# Side-chain preferences at a nanobody interface with pyrBI

The target was protein pyrBI from Eubacteriales, in a sequence that may represent a single domain. The binding site lay along a helix bearing hydrophobic and charged side chains, flanked by a loop and a strand.

Target sequence: MRRITSACLLQTMRFDNLNGENPEQELEIYCKKLDMKKAAYAIEEKTVQPGGALVVKIKRQYNQYKTDGYLE

Starting nanobody (VHH, 117 residues): QLQLVESGGGLVQAGGSLRLSCTASGSTFVMGWFRQGPGKEREFVASIIVAIGDTYYVDSVKGRFTISRDNAKNTLYLQMNSLKSEDTAVYYCAADTEDDDDFFTHWGKGTRVTVSS

Computed backbone of the complex, before any changes:
């Protein structure tokens, strides 16, 4: 019997602009990973930091649990 | 645990070509190549999203290096053309899986490429 019937994750992530890496491309790839897992998500905030790092707040489906409107 | 084994490194003259290979022991989502030159930090070179074939390159290798994959052999390639002395480095294969929340969570041991003038 599953005790948790719906859930989502709220994550804050930082993508650094170092060593040949591109934060916007890395966010794109992250979202493509979610798309391929068929995990629903919504980007809540996206902020460029001094030096070009990217900070992203995202709500996403967790472990295939139903999201019950939490992403809206 | 996902294992990555590189091969194909060696000594090559400037202007020459070399192809690196990396065989993965299981399913991957993103695969890529990084390199670490003498006295330098490890840097991103190229990556591919396995299922859809999208590729990404650092600016310094665009037009010279081509990343590709043979899905049947679960093998990643890096075709390196017009090699320069600054391409001298240990090249690492890196990958992640669909279940990983981060990128490049698994690493090979590296293969050395030396470009002589």
């Amino acid at each position: 019997m599953r005790r948790i019937t719906s859930a989502c994750l709220l994550q804050t992530m930082r993508f650094d602009n170092l060593n040949g890496e591109n934060p916007e491309q890395e966010l794109e790839i992250y979202c493509k990973k979610l798309d391929m897992k068929k995990a629903a998500y919504a980007i809540e905030e996206k902020t460029v930091q001094p030096g070009g790092a990217l900070v992203v707040k995202i709500k996403r489906q967790y472990n295939q649990y139903k999201t019950d409107g939490y992403l809206e | 645990q996902l294992q990555l084994v590189e091969s194909g490194g060696g000594l090559v003259q400037a202007g020459g070509s070399l192809r690196l290979s990396c065989t993965a022991s299981g399913s991957t989502f993103v695969m890529g190549w990084f390199r670490q030159g003498p006295g330098k930090e490890r840097e991103f070179v190229a990556s591919i999203i396995v299922a859809i074939g999208d590729t990404y390159y650092v600016d310094s290798v665009k037009g010279r290096f081509t990343i590709s994959r043979d899905n049947a052999k679960n093998t990643l390639y890096l075709q390196m053309n017009s090699l320069k002395s600054e391409d001298t480095a240990v090249y690492y294969c890196a990958a992640d899986t669909e279940d990983d929340d981060d990128f490049f969570t698994h690493w090979g041991k590296g293969t050395r490429v030396t470009v002589s003038s």

All structures were modeled, and every effect on binding is a prediction rather than a measurement. Numbering is sequential along each chain.

Initially, the binder's hydrophobic residues covered target Ile29 and Met36, while its Asp54, Asp96 and Asp101 formed salt bridges with target Lys32, Lys33 and Arg60, respectively. Each trial applied one or more swaps to the best design so far, called the template.

## The CDR2 region and the target helix

The first trial combined I52L and F104Y. Binder Ile52 only grazed target Lys32, and Phe104 had no lasting contact. The pair was predicted to improve binding and entered the template. Leu52 rested against target Lys32 and Met36, while Tyr104 remained unengaged. Better packing at position 52 is a plausible cause, although neither swap was tested alone.

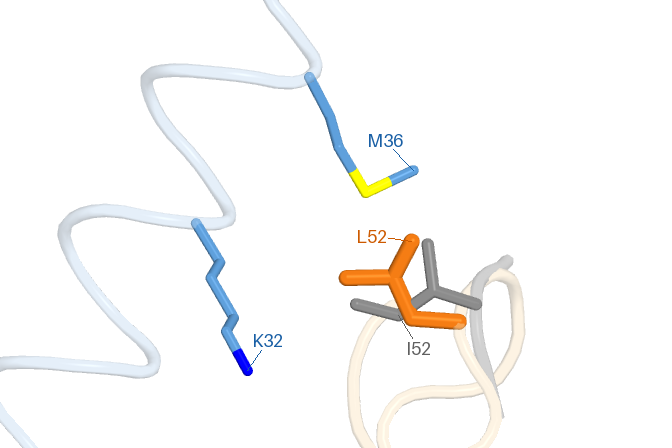
I52L beside target Lys32 and Met36, with the old side chain gray, the new one orange and target residues blue. Each close-up shows one of several predicted models, with close polar atoms joined by dashes; some don't hold up in repeat predictions, and the text doesn't count them.

Y56R replaced a tyrosine that lay against target Gln25 and Ile29 and hydrogen-bonded to Lys32. The calculation strongly disfavored it, and the template was kept. No reliable pose emerged, so the loss of aromatic packing is only a tentative explanation.

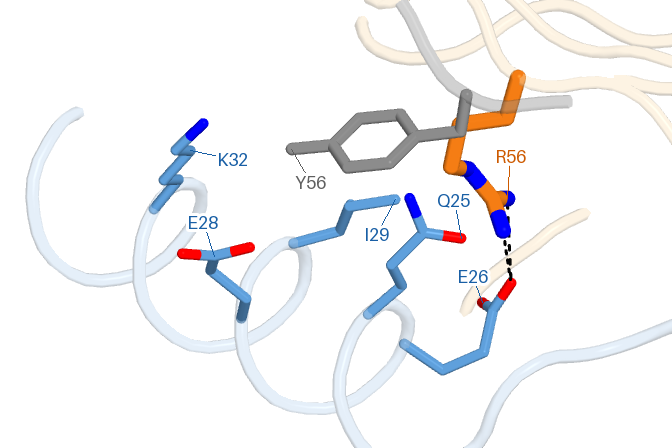
Y56R with target Gln25, Glu26, Glu28, Ile29 and Lys32.

In the next trial, I49Q altered a residue touching target Ile29. It was predicted to impair binding severely and was discarded. This variant could not be placed with confidence either, but a polar amide would presumably be a poor partner for a hydrophobic patch.

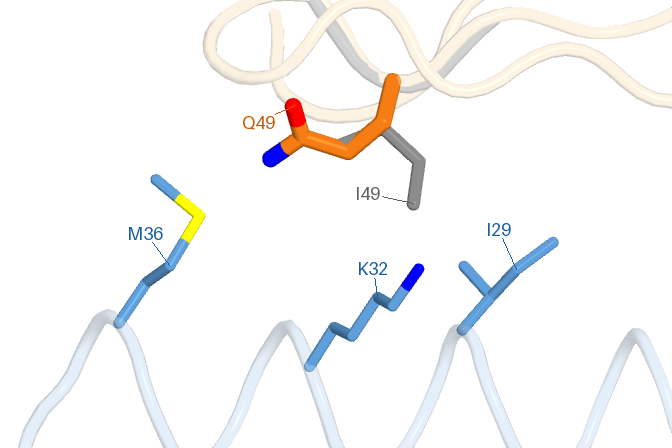
I49Q, laid onto the template's pose, with target Ile29, Lys32 and Met36.

Y56H revisited the tyrosine contacting target Gln25, Ile29 and Lys32. Histidine was heavily disfavored by the calculation and was not retained. It still met Gln25 and Ile29, but the hydrogen bond disappeared, and binder Leu52 lost target Met36. New links from binder Asp101 and Asp102 to target Lys37 and Lys33 apparently could not make up for tyrosine's reach and hydroxyl.

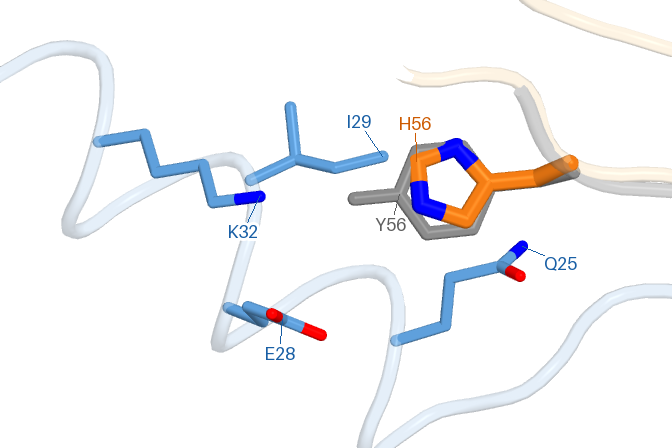
Y56H with target Gln25, Glu28, Ile29 and Lys32.

## CDR1 and CDR3 along the helix

F29M exchanged a ring resting on target Lys33 and Met36 for a flexible chain. The calculation favored this variant, which became the template. Met29 kept both contacts and reached target Lys37, while binder Val30 and Ile49 gained target Lys33 and Met36, respectively. Binder Thr97 and Asp100 lost their backbone hydrogen bonds to Lys33, with Asp100 switching to Lys37. Flexibility may have let the loops resettle in this background.

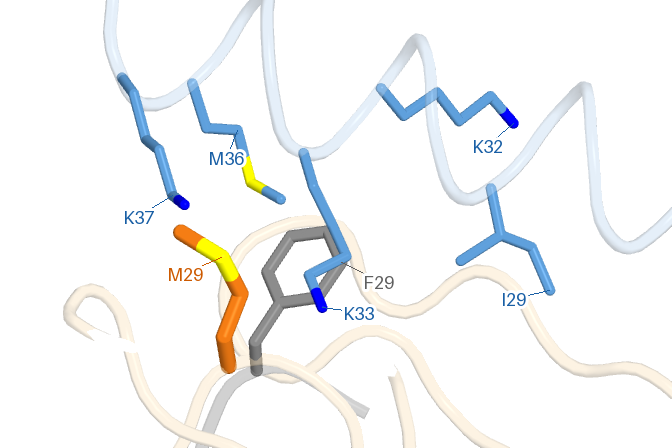
F29M among target Ile29, Lys32, Lys33, Met36 and Lys37.

F103L shrank a side chain that touched target Glu26, Ile29, Tyr30 and Lys33. It was predicted to improve binding and was carried forward. Leu103 met only Ile29 and Tyr30, but binder Val30 moved from target Lys33 to Ile29, and binder Tyr56 settled against target Glu28. Binder Thr97 regained its backbone bond as Asp100 lost its own. The smaller residue may have allowed a better fit elsewhere.

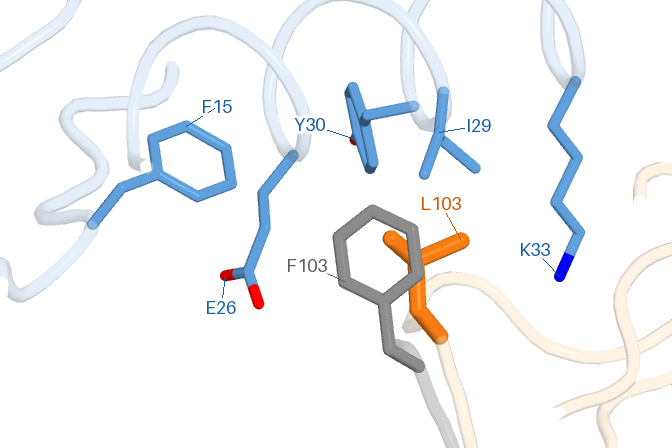
F103L with target Phe15, Glu26, Ile29, Tyr30 and Lys33.

M29F, V30L and T105A came together. Binder Met29 contacted target Lys33, Met36 and Lys37, binder Val30 touched target Ile29, and Thr105 had no stable partner. Predicted binding was essentially unchanged, so the template stood. Phe29 spanned target Ile29, Lys32, Lys33 and Met36, Leu30 stayed on Ile29, and Ala105 remained unengaged. Binder Ile49 lost some packing and Tyr56 its hydrogen bond to target Glu28, perhaps offsetting any gains.

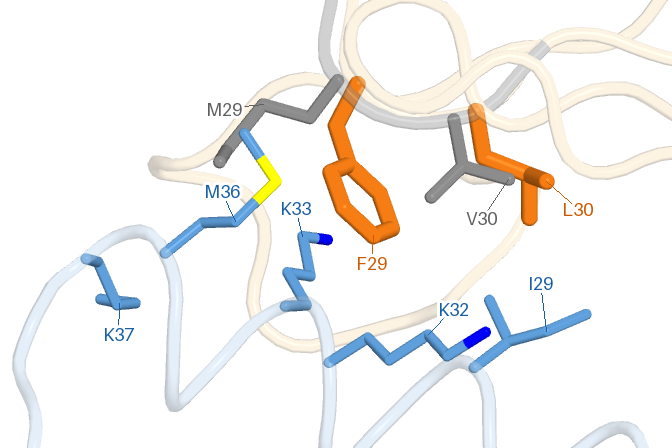
M29F and V30L with target Ile29, Lys32, Lys33, Met36 and Lys37.

V30L was then tried alone, enlarging the valine on target Ile29. The calculation showed no clear preference, and the template was kept. Leucine touched the same residue, suggesting that either aliphatic side chain could serve.

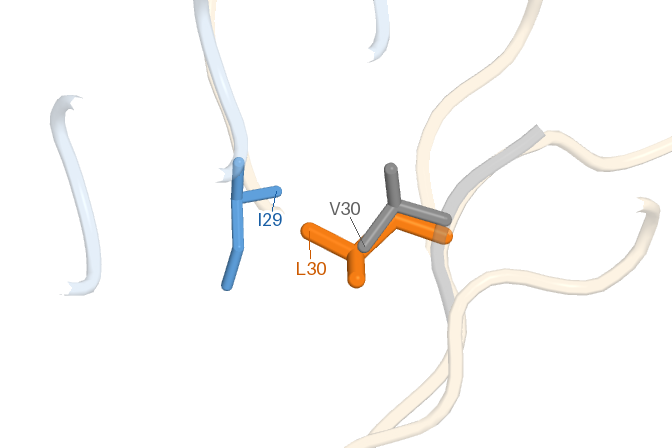
V30L beside target Ile29.

D101G and D102E changed two binder aspartates, the first salt-bridged to target Lys37 and Arg60, the second joined to Lys33 by a backbone hydrogen bond. The pair was predicted to impair binding and was dropped. Glu102 preserved the backbone bond, whereas Gly101 merely brushed target Tyr30, Lys37 and Arg60. The missing salt bridges are the likeliest cause, though the swaps were not separated.

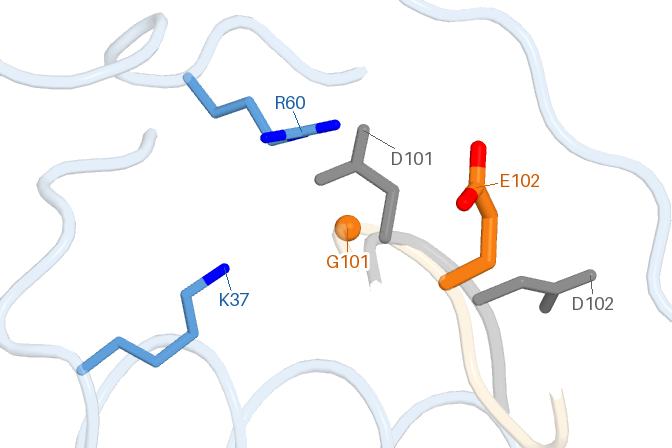
D101G and D102E with target Lys37 and Arg60.

V30R and E98P replaced the valine on target Ile29 and a glutamate with a backbone hydrogen bond to target Lys37. Strongly disfavored by the calculation, they were set aside. Arg30 kept Ile29 and formed a salt bridge with target Glu26. Pro98 touched target Met36 but lost the backbone bond, and binder Met29 and Tyr56 parted from target Lys37 and Glu28, respectively. Either arginine's bulk or proline's rigidity could have disturbed the fit.

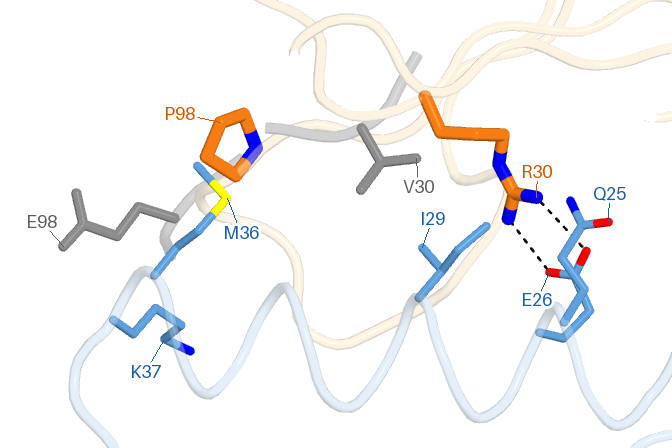
V30R and E98P with target Gln25, Glu26, Ile29, Met36 and Lys37.

Another trial combined M29F, V30L and E98L. The methionine lay on target Lys33, Met36 and Lys37, the valine on Ile29, and the glutamate had its backbone bond to Lys37. This set was predicted to improve binding and became the template. Phe29 again spanned the helix from Ile29 to Met36, Leu30 touched Ile29, and Leu98 kept the backbone bond while also packing against Lys37. Because the first two swaps had been neutral alongside T105A, E98L probably made the difference, perhaps by covering the lysine's hydrocarbon stem.

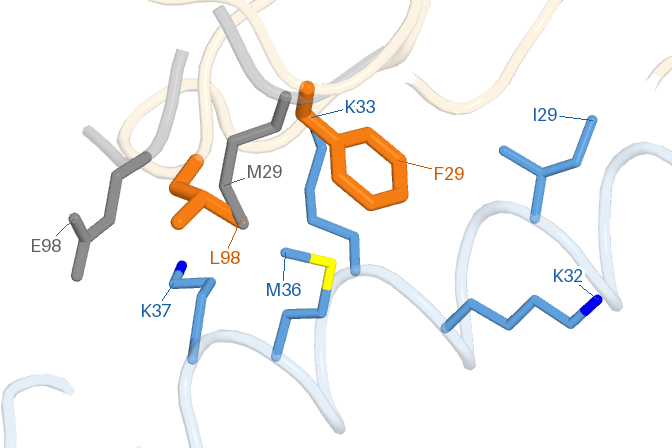
M29F and E98L with target Ile29, Lys32, Lys33, Met36 and Lys37.

F29Y added a hydroxyl to the ring covering target Ile29, Lys32, Lys33 and Met36. It made little predicted difference, and phenylalanine stayed. Tyr29 retained the packing and hydrogen-bonded to the backbone of Ile29 and Lys33, which may only have repaid the cost of removing the hydroxyl from water.

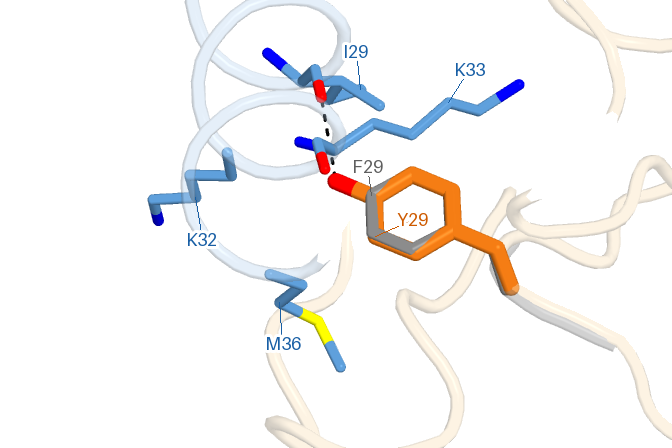
F29Y with target Ile29, Lys32, Lys33 and Met36.

## Around target Lys32 and Lys33

L52R introduced a charge where leucine touched target Lys32 and Met36. The calculation neither favored nor disfavored it, leaving the template as it was. Arginine's long stem plausibly stood in for leucine, since both contacts survived despite the like charge near Lys32.

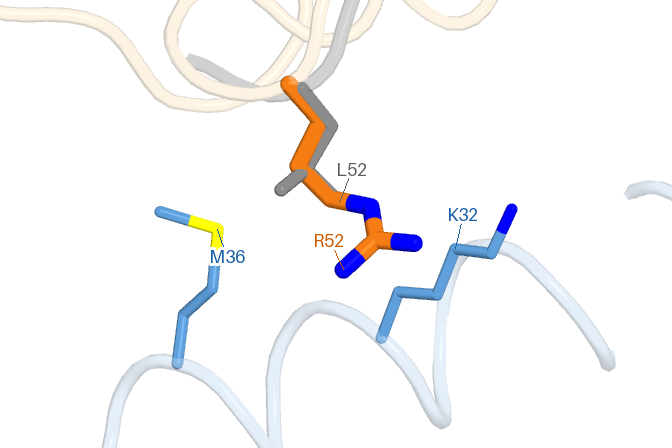
L52R beside target Lys32 and Met36.

I49L shifted the branch point of a residue now touching target Ile29 and Lys32. Predicted binding held level, and the swap was not adopted. Leu49 kept only Ile29, while binder Glu41 gained a hydrogen bond to target Asn19. Taken with the glutamine result, this suggested that hydrophobicity mattered more than exact shape.

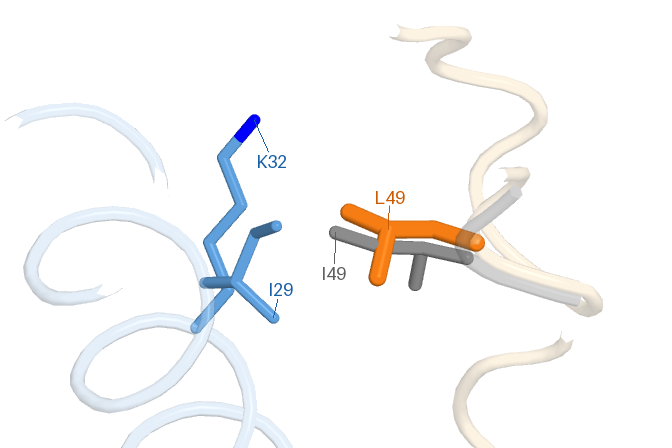
I49L beside target Ile29 and Lys32.

D54Y and D96R replaced the salt-bridge partners of target Lys32 and Lys33, the first of which also lay near the like-charged target Glu28. Together they were predicted to impair binding greatly and were rejected. Tyr54 leaned on Lys32, Arg96 paired with target Glu26, and binder Thr97 and Leu98 lost their backbone bonds. Depriving both lysines of these partners probably outweighed the new contacts, but each swap's share is unknown.

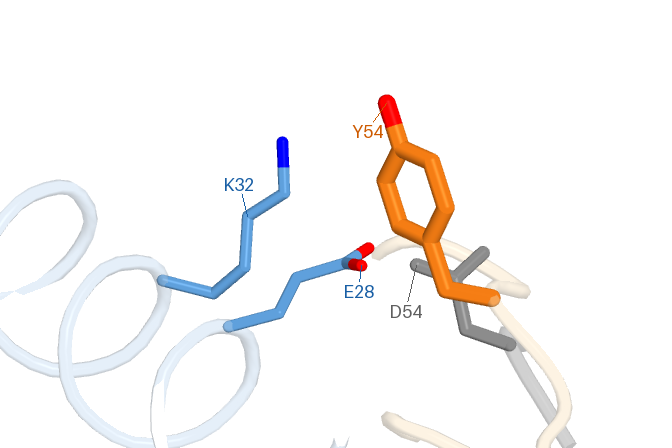
D54Y beside target Glu28 and Lys32.

T97R changed a residue linked to target Lys33 by a backbone hydrogen bond. The calculation was indifferent, and threonine remained. Arg97 kept that bond, consistent with a minor role for the side chain, while binder Leu98 traded its backbone bond to target Lys37 for contact with Met36.

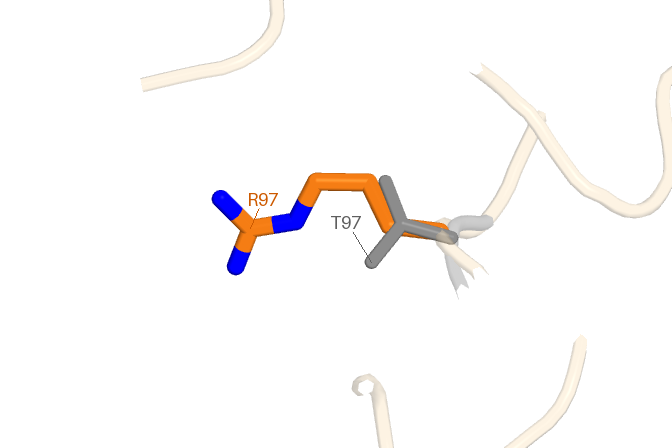
T97R, with no target residue close enough to be drawn.

## The interface as a whole

The best design was the template established by M29F, V30L and E98L. With Phe29 restored, it differed from the start by V30L, I52L, E98L, F103L and F104Y, and the calculation favored it by a wide margin over the start, with a confidently modeled interface.

Final sequence: QLQLVESGGGLVQAGGSLRLSCTASGSTFLMGWFRQGPGKEREFVASIIVALGDTYYVDSVKGRFTISRDNAKNTLYLQMNSLKSEDTAVYYCAADTLDDDDLYTHWGKGTRVTVSS

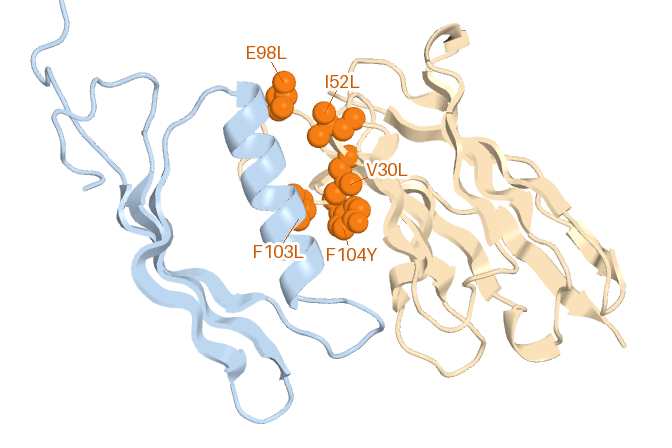
The final complex, with the target pale blue, the binder pale orange and side chains that differ from the start as orange spheres.

The predictions favored hydrophobic cover over target Ile29, Met36 and the neighboring lysine stems. On the binder, this meant isoleucine or leucine at 49, valine or leucine at 30, leucine at 98 and 103, and leucine or arginine at 52. Position 29 accepted methionine or an aromatic ring, depending on its neighbors, while 56 strongly preferred tyrosine. Around this core, binder aspartates 54, 96 and 101 paired with target Lys32, Lys33 and Arg60, and backbone hydrogen bonds tied CDR3 to the helix and binder Phe44 to target Asn19.

The predictions argued against glutamine at 49, arginine or histidine at 56, Arg30 combined with Pro98, and swaps that together removed salt-bridging aspartates. An added hydrogen bond or salt bridge was not in itself enough to improve predicted binding.